The site on this DUF2284 domain-containing protein from Clostridiaceae posed a problem of mixed chemistry. Aromatic and aliphatic side chains lay among charged residues and exposed backbone, so a binder had to cover nonpolar surface without stranding polar groups away from water. The starting design, a 66-residue minibinder, approached it with a helix, the following loop and three strands.

Target sequence: MDKIKVLKNYINTKNIDFMQEISPKELLVSQKVRDACIKNKCGQYNNNFMCPPYVGEIEDFLKKLEGYTKGFLIFVKDKIDDPSDLNQFYKSATILHEIMLDIEKKGKELGFHKAFALIGGNCRLCDVCNAKLGKDNCINPKMARPSLEAVGIDVIHTCSQKGITIEFRKDEVIWVGLLLV

Starting binder sequence: MILEIEMSEEEYRIFYEYMQSLSLLLPEEDVPDGEPYAESELYERDGKTYAKVEIYRVTEETRRRR

All structures and binding effects described here were computed rather than measured and, however plausible, remain predictions. Each trial was compared with the parent sequence, the best design up to that point, and its changes were discarded unless stated otherwise.

## Trial 1: Polar helix positions

E11A+R13Y+E17Q+S21D was predicted to weaken binding greatly, and no reliable complex emerged. In the parent sequence, Glu17 hydrogen-bonded to target Asn122 and formed a salt bridge with target Arg124, which neutral glutamine could not reproduce. S21D also put an acid near target Glu149, while the other changes altered residues lying against target Ser84, Leu86 and Cys42. Poorer charge matching was a possible cause.

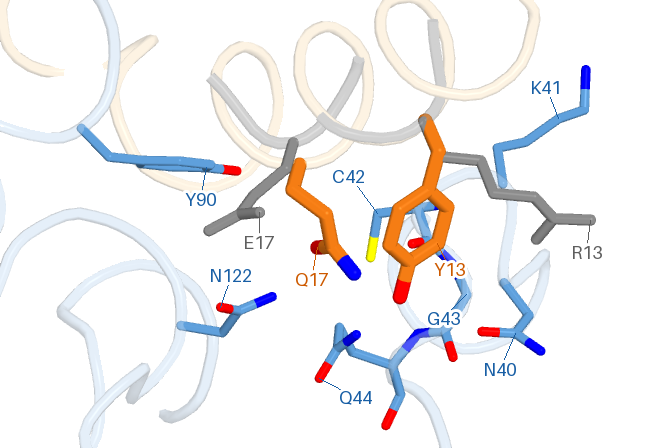
E17Q and R13Y, laid onto the parent pose near target Cys42, Tyr90 and Asn122, with old side chains gray, new ones orange and target residues blue. Each close-up shows one of several predicted models, with close polar atoms joined by dashes; a bond that most other predictions lack is treated as absent in the text.

## Trial 2: Beside the target lysines

Predicted binding was weaker with Y16Q+D30W. On the binder helix, Gln16 did not maintain the tyrosine's packing against target Lys41 and Cys42. In the loop, binder Trp30 still touched target Lys32 but lacked the aspartate's salt bridge. Either loss could have contributed.

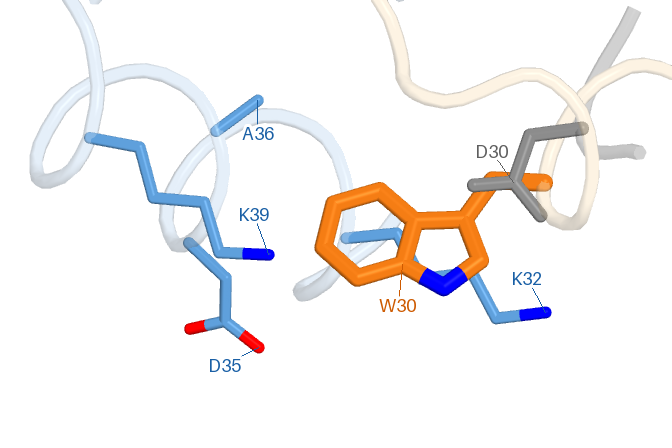
D30W beside target Lys32, Asp35, Ala36 and Lys39.

## Trial 3: An amide and a shorter acid

L3Q+E17D was expected to reduce affinity. In the first strand, binder Gln3 kept contact with target Lys170 but not Phe168. Binder Asp17 preserved hydrogen bonding to target Asn122, yet lost the salt bridge to target Arg124 and sat near the like charge of target Glu149. This suggested that the acid's reach mattered as well as its charge.

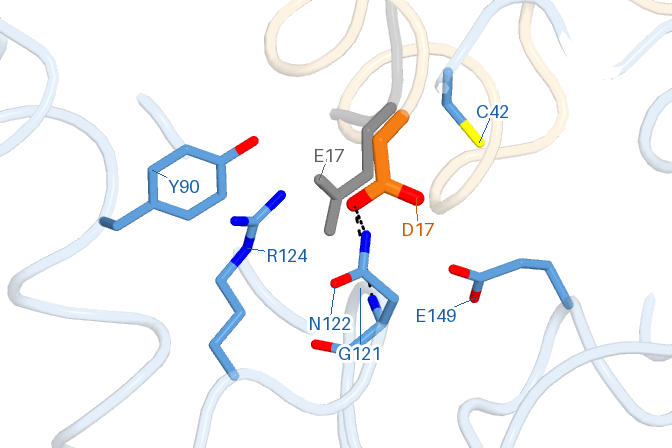
E17D among target Asn122, Arg124 and Glu149.

## Trial 4: Strand, helix and loop

The I5A+E6Q+Y16F+P32E variant was predicted to bind more weakly. Binder Phe16 lay against target Lys41 and Cys42 as the tyrosine had. However, I5A in the first strand removed packing with target Pro83, and P32E in the loop removed it with target His157, making these the likelier sources of the decline.

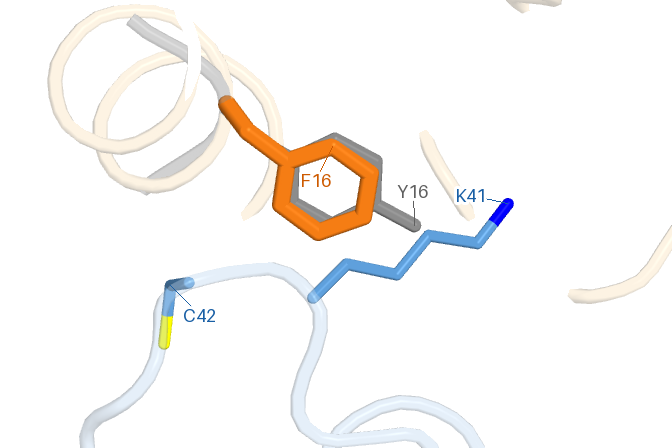
Y16F next to target Lys41 and Cys42.

## Trial 5: Aromatic residues in the first strand

L3F+I5F was predicted to strengthen binding. Binder Phe3 retained the leucine's contacts with target Phe168 and Lys170. Binder Phe5 reached both of these as well as target Pro83, the isoleucine's partner. The larger rings probably covered this patch more fully, although binder Tyr18 and Met19 ceased to touch target Phe168. Both changes entered the parent sequence.

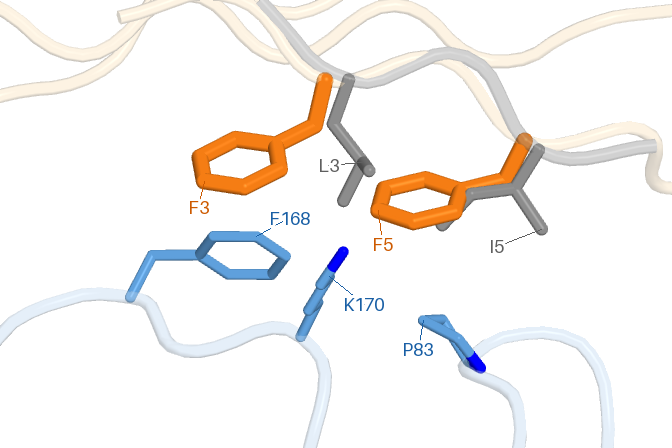
L3F and I5F with target Pro83, Phe168 and Lys170.

## Trial 6: Positions 3 and 22

With F3I+L22F, predicted binding was much weaker. Binder Leu22, at the end of the helix, had rested against target Ile166 and Ile174 while making a backbone hydrogen bond to target Ile156. Phenylalanine kept these interactions and touched more of the pocket, including target Phe168. Meanwhile, binder Ile3 only grazed that residue, and binder Phe5 and Phe15 lost it. Extra contact in the pocket may have come at the expense of neighbouring packing.

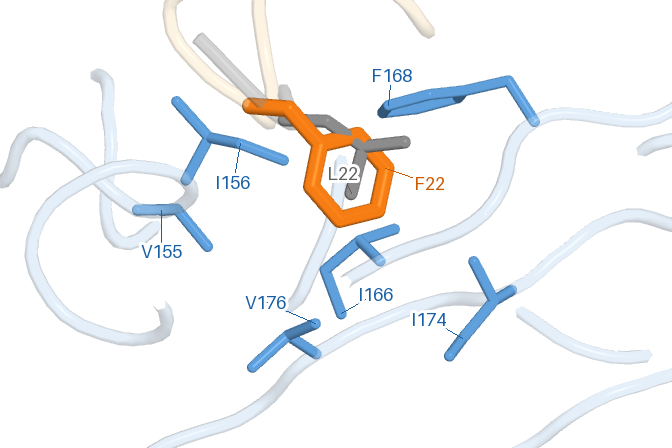
L22F among target Val155, Ile156, Ile166, Phe168, Ile174 and Val176.

## Trial 7: Two glutamates

E6D+E11Q was expected to reduce affinity. On the helix, binder Gln11 touched target Ser84, whereas the glutamate had touched target Leu86. On the first strand, E6D removed a marginal contact with target Ser84, and binder Phe5 parted from target Phe168. Since hydrogen bonds were gained elsewhere, the contacts offered no clear explanation.

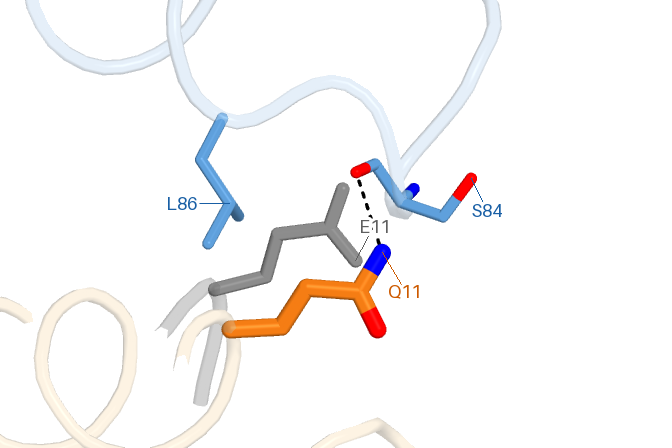
E11Q near target Ser84 and Leu86.

## Trial 8: Branching, bulk and charge

Predicted binding was reduced by F3I+E11W+L22I+E35R. Binder Trp11 gained contacts with target Pro83 and Phe89, and binder Arg35, in the second strand, paired with target Asp154. Binder Ile3 kept the phenylalanine's partners, but Ile22 lost target Ile174, perhaps because branching near the backbone fitted the pocket less well. The hydrogen bond from binder Glu17 to target Tyr90 also disappeared, so no single cause stood out.

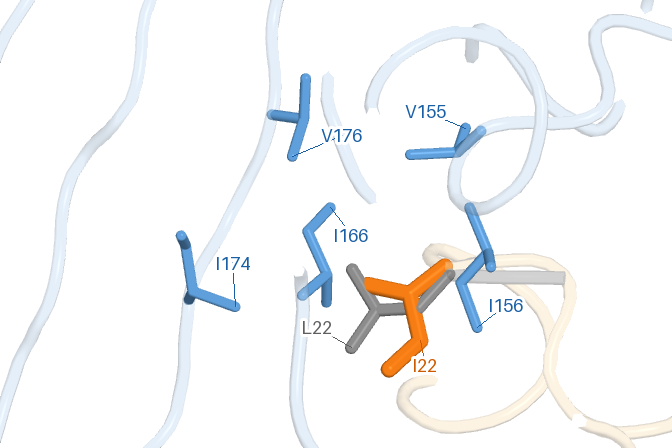
L22I with target Ile156, Ile166 and Ile174.

## Trial 9: Smaller nonpolar side chains

F5I+L22A was predicted to weaken binding sharply, leaving the binder's placement uncertain. Position 5 reverted to isoleucine, giving up the ring that had spanned target Pro83, Phe168 and Lys170. Alanine at binder position 22 was presumably too short to reach target Ile166 and Ile174, so both nonpolar patches may have been left poorly covered.

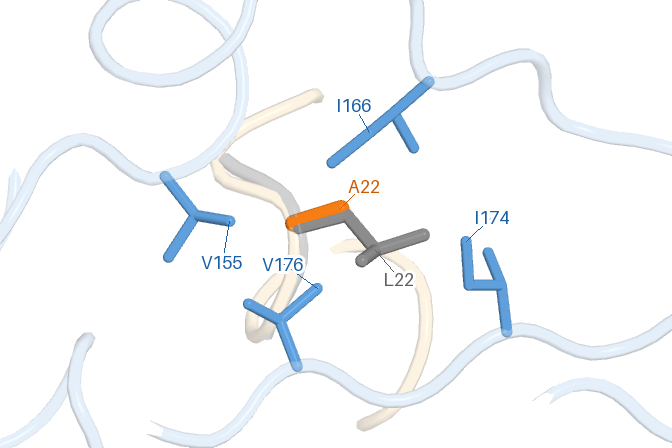
L22A with target Val155, Ile166, Ile174 and Val176.

## Trial 10: Positions 17 and 26

The E17Y+L26V variant was predicted to bind far more weakly. Binder Tyr17 still touched target Cys42 but made none of the glutamate's polar interactions with target Tyr90, Asn122 and Arg124. In the loop, binder Val26 retained target Val33 but lost Lys32. Removal of the polar network was a likely cause, although aromatic packing elsewhere also diminished.

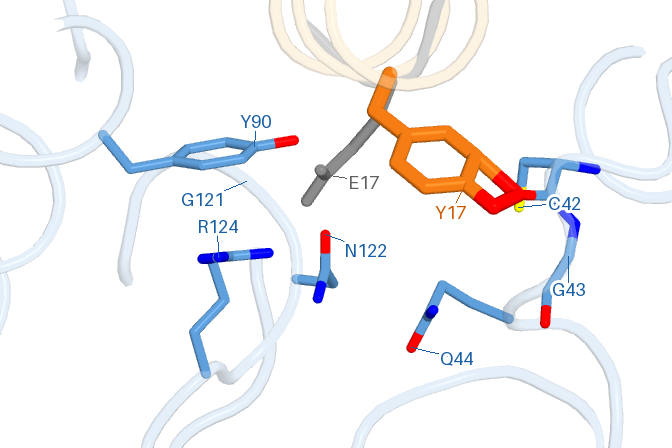
E17Y among target Cys42, Tyr90, Asn122 and Arg124.

## Trial 11: Positions 18 and 23

Y18V+S23Y was expected to reduce affinity greatly, and the complex could not be modelled with confidence. In the parent helix, Tyr18 lay against target Phe89, Val173 and Trp175 and hydrogen-bonded to the backbone of target Ile174. Valine offered neither its ring nor its hydroxyl. Binder Ser23, just past the helix, had hydrogen-bonded to target Asp154 and Val155, where tyrosine may have been too bulky.

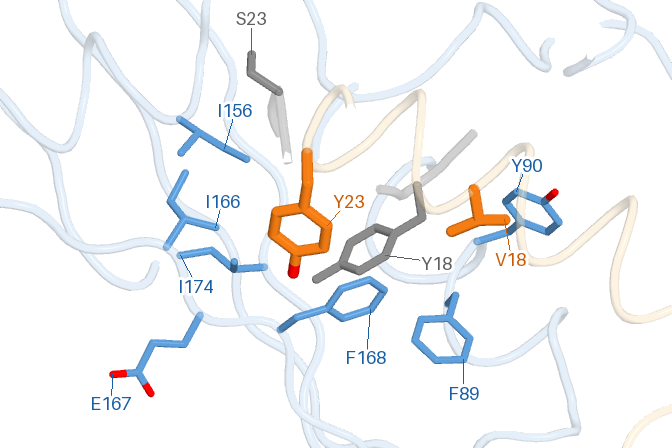
S23Y and Y18V with target Phe89, Ile156, Phe168 and Ile174.

## Trial 12: Tyrosines along the helix

Predicted binding was far weaker for R13Y+I14Y+Y18L+L22Y, which had no dependable bound structure. The changes removed the ring and hydroxyl of binder Tyr18 and placed tyrosines opposite target Cys42, the target Leu86 and Tyr90 pair, and the pocket at target Ile166. Crowding and lost hydrogen bonding were both plausible but could not be separated.

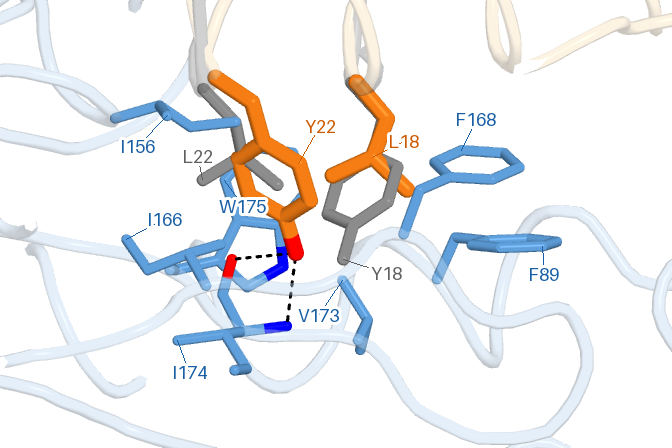
L22Y and Y18L with target Phe89, Ile166, Ile174 and Trp175.

## Trial 13: Positions 18 and 35

Y18R+E35T was predicted to weaken binding severely, with no well-defined binding mode. A flexible, charged arginine was probably a poor substitute for binder Tyr18 against target Phe89, Val173 and Trp175. Replacing binder Glu35, which had touched target His157 and hydrogen-bonded to target Ser160, may have added to the effect.

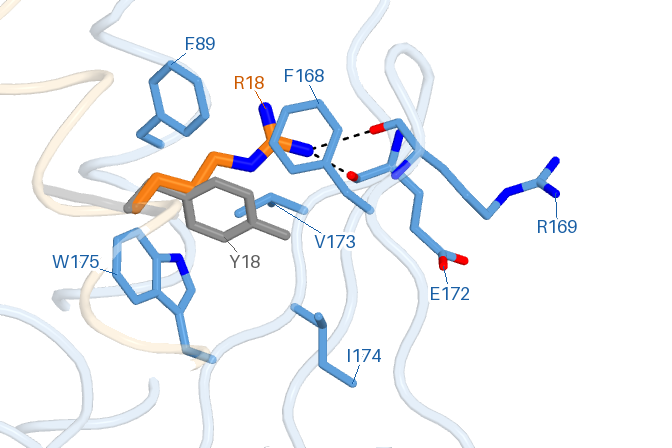
Y18R near target Phe89, Val173, Ile174 and Trp175.

## Trial 14: Rings at positions 17 and 22

With E17H+L22W, predicted binding was greatly reduced. Binder His17 hydrogen-bonded to target Glu149 but lacked the glutamate's bonds to target Tyr90, Asn122 and Arg124. Binder Trp22 contacted more of the pocket than leucine had, including target Phe168, while binder Phe3, Phe5 and Phe15 all lost that residue. As in trial 6, a large ring here appeared to compete with the surrounding packing.

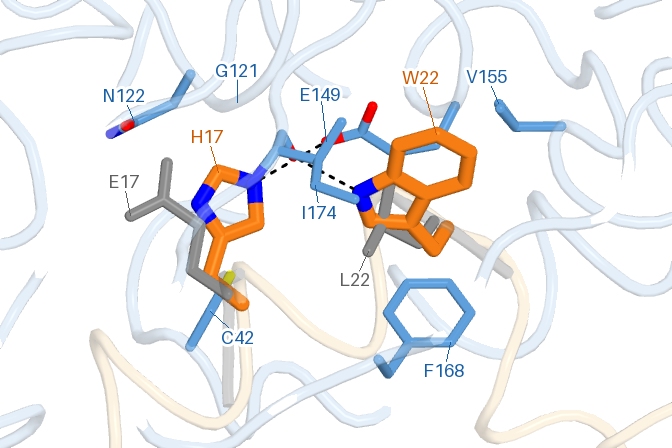
L22W and E17H with target Asn122, Glu149, Phe168 and Ile174.

## Trial 15: The helix and its exit

E17A+Y18S+Q20L+S23M was expected to reduce affinity sharply, and no trustworthy pose was obtained. Binder Glu17, Tyr18 and Ser23 had all hydrogen-bonded to the target, and binder Gln20 had rested on target Ala36. The added nonpolar surface of leucine and methionine apparently could not offset the truncations at 17 and 18.

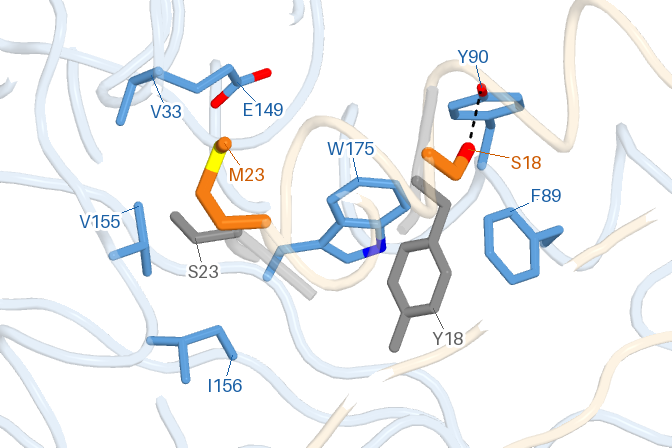
S23M and Y18S with target Phe89, Val155, Ile156 and Trp175.

## Trial 16: Positions 15 and 35

The F15H+E35F variant was predicted to bind more weakly. On the helix, binder His15 kept target Phe168 but lost Pro83 and Phe89, possibly because a polar ring suited that nonpolar surface less well. Binder Phe35 touched target Ser160 without the glutamate's hydrogen bond and no longer met target His157.

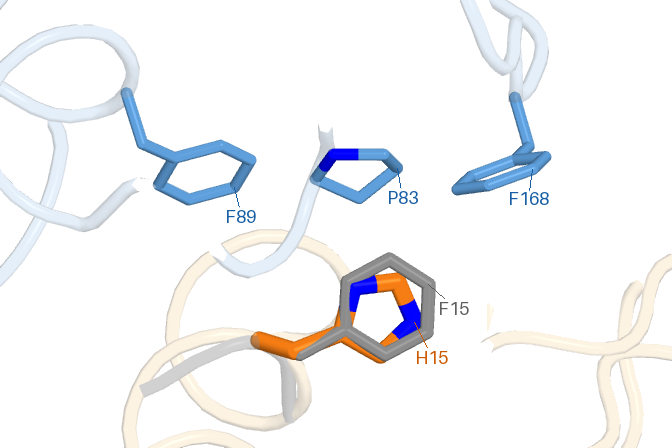
F15H among target Pro83, Phe89 and Phe168.

## Trial 17: Positions 20 and 37

Q20H+Y37R was expected to enhance affinity. Where binder Gln20 had touched target Ala36, histidine reached from the helix to target Val33, Cys37 and Glu149, a mixed surface that may suit a polar ring. In the second strand, binder Tyr37 had lacked a persistent partner, and arginine brushed target Asp154 and Ile156, perhaps adding charge attraction. Their separate contributions were unresolved, and both joined the parent sequence.

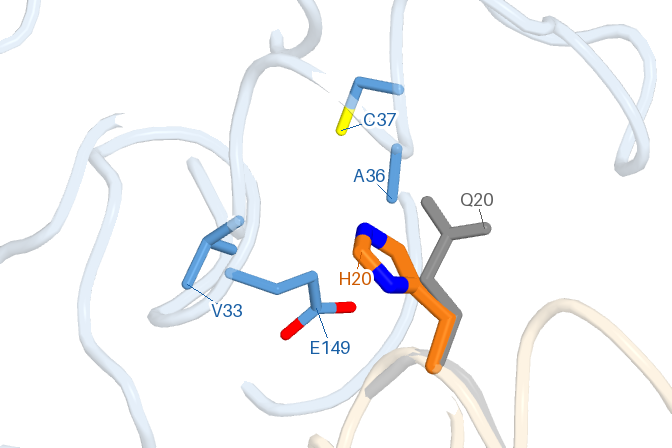
Q20H with target Val33, Ala36, Cys37 and Glu149.

## Trial 18: Helix and strand positions

Predicted binding was stronger with E11Q+F15L+E35V+I55S. Binder Gln11 exchanged contact with target Leu86 for a hydrogen bond to the backbone of target Ser84. Binder Leu15 kept target Phe89, and binder Val35 kept its packing with target His157 while losing a hydrogen bond. Binder Leu15 and Ser55, the latter in the third strand, largely withdrew from target Phe168, and binder Met19 regained it, suggesting that smaller side chains allowed repacking. E11Q had also appeared in the weaker variant of trial 7, so the gain could be assigned only to the combination, which was kept.

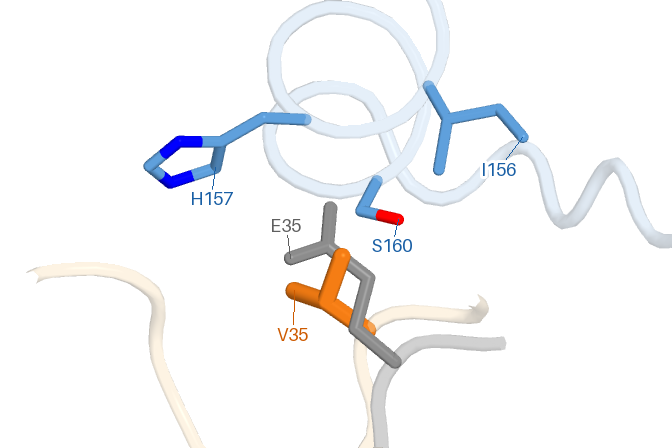
E35V beside target Ile156, His157 and Ser160.

## Requirements of the site

The best design was that of trial 18, which carried L3F+I5F+E11Q+F15L+Q20H+E35V+Y37R+I55S and was predicted to bind far more tightly than the starting design, with a confidently modelled interface.

Final binder sequence: MIFEFEMSEEQYRILYEYMHSLSLLLPEEDVPDGVPRAESELYERDGKTYAKVESYRVTEETRRRR

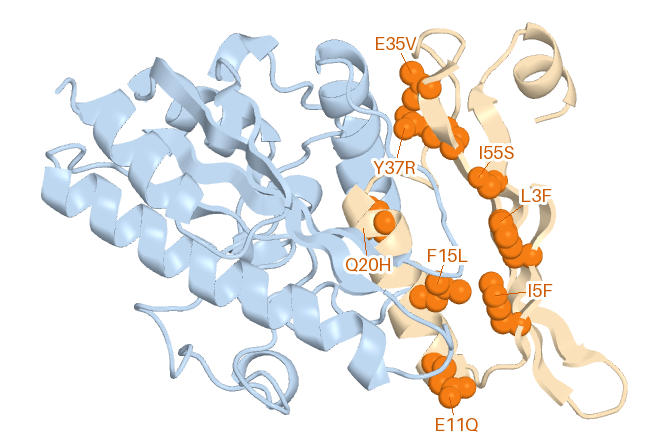
The final complex, with the target pale blue, the binder pale orange and side chains that differ from the start as orange spheres.

The predictions favored an interface built on three positions of the binder helix. Position 17 called for glutamate, long enough to link target Tyr90, Asn122 and Arg124. Position 18 called for tyrosine, combining packing on target Phe89, Val173 and Trp175 with a hydrogen bond to the target backbone. Position 22 called for leucine, a medium-sized aliphatic residue, against target Ile166 and Ile174. Every variant that replaced one of these had weaker predicted binding, although each also carried other changes.

Around this core, the models favored phenylalanines at binder positions 3 and 5 over target Pro83, Phe168 and Lys170, and binder His20 together with Arg37, which in the final complex formed a salt bridge with target Asp154. The best design also retained an aromatic residue at 16, a small polar one at 23 and an acid at 30 facing target Lys32, while accommodating leucine at 15 and valine at 35.

The predictions argued against shortening or neutralizing the acid at 17, removing the tyrosine at 18, and placing alanine, isoleucine or an aromatic ring at 22. Added contact at position 22 was a poor guide to predicted affinity when it came with the loss of other binder contacts around target Phe168.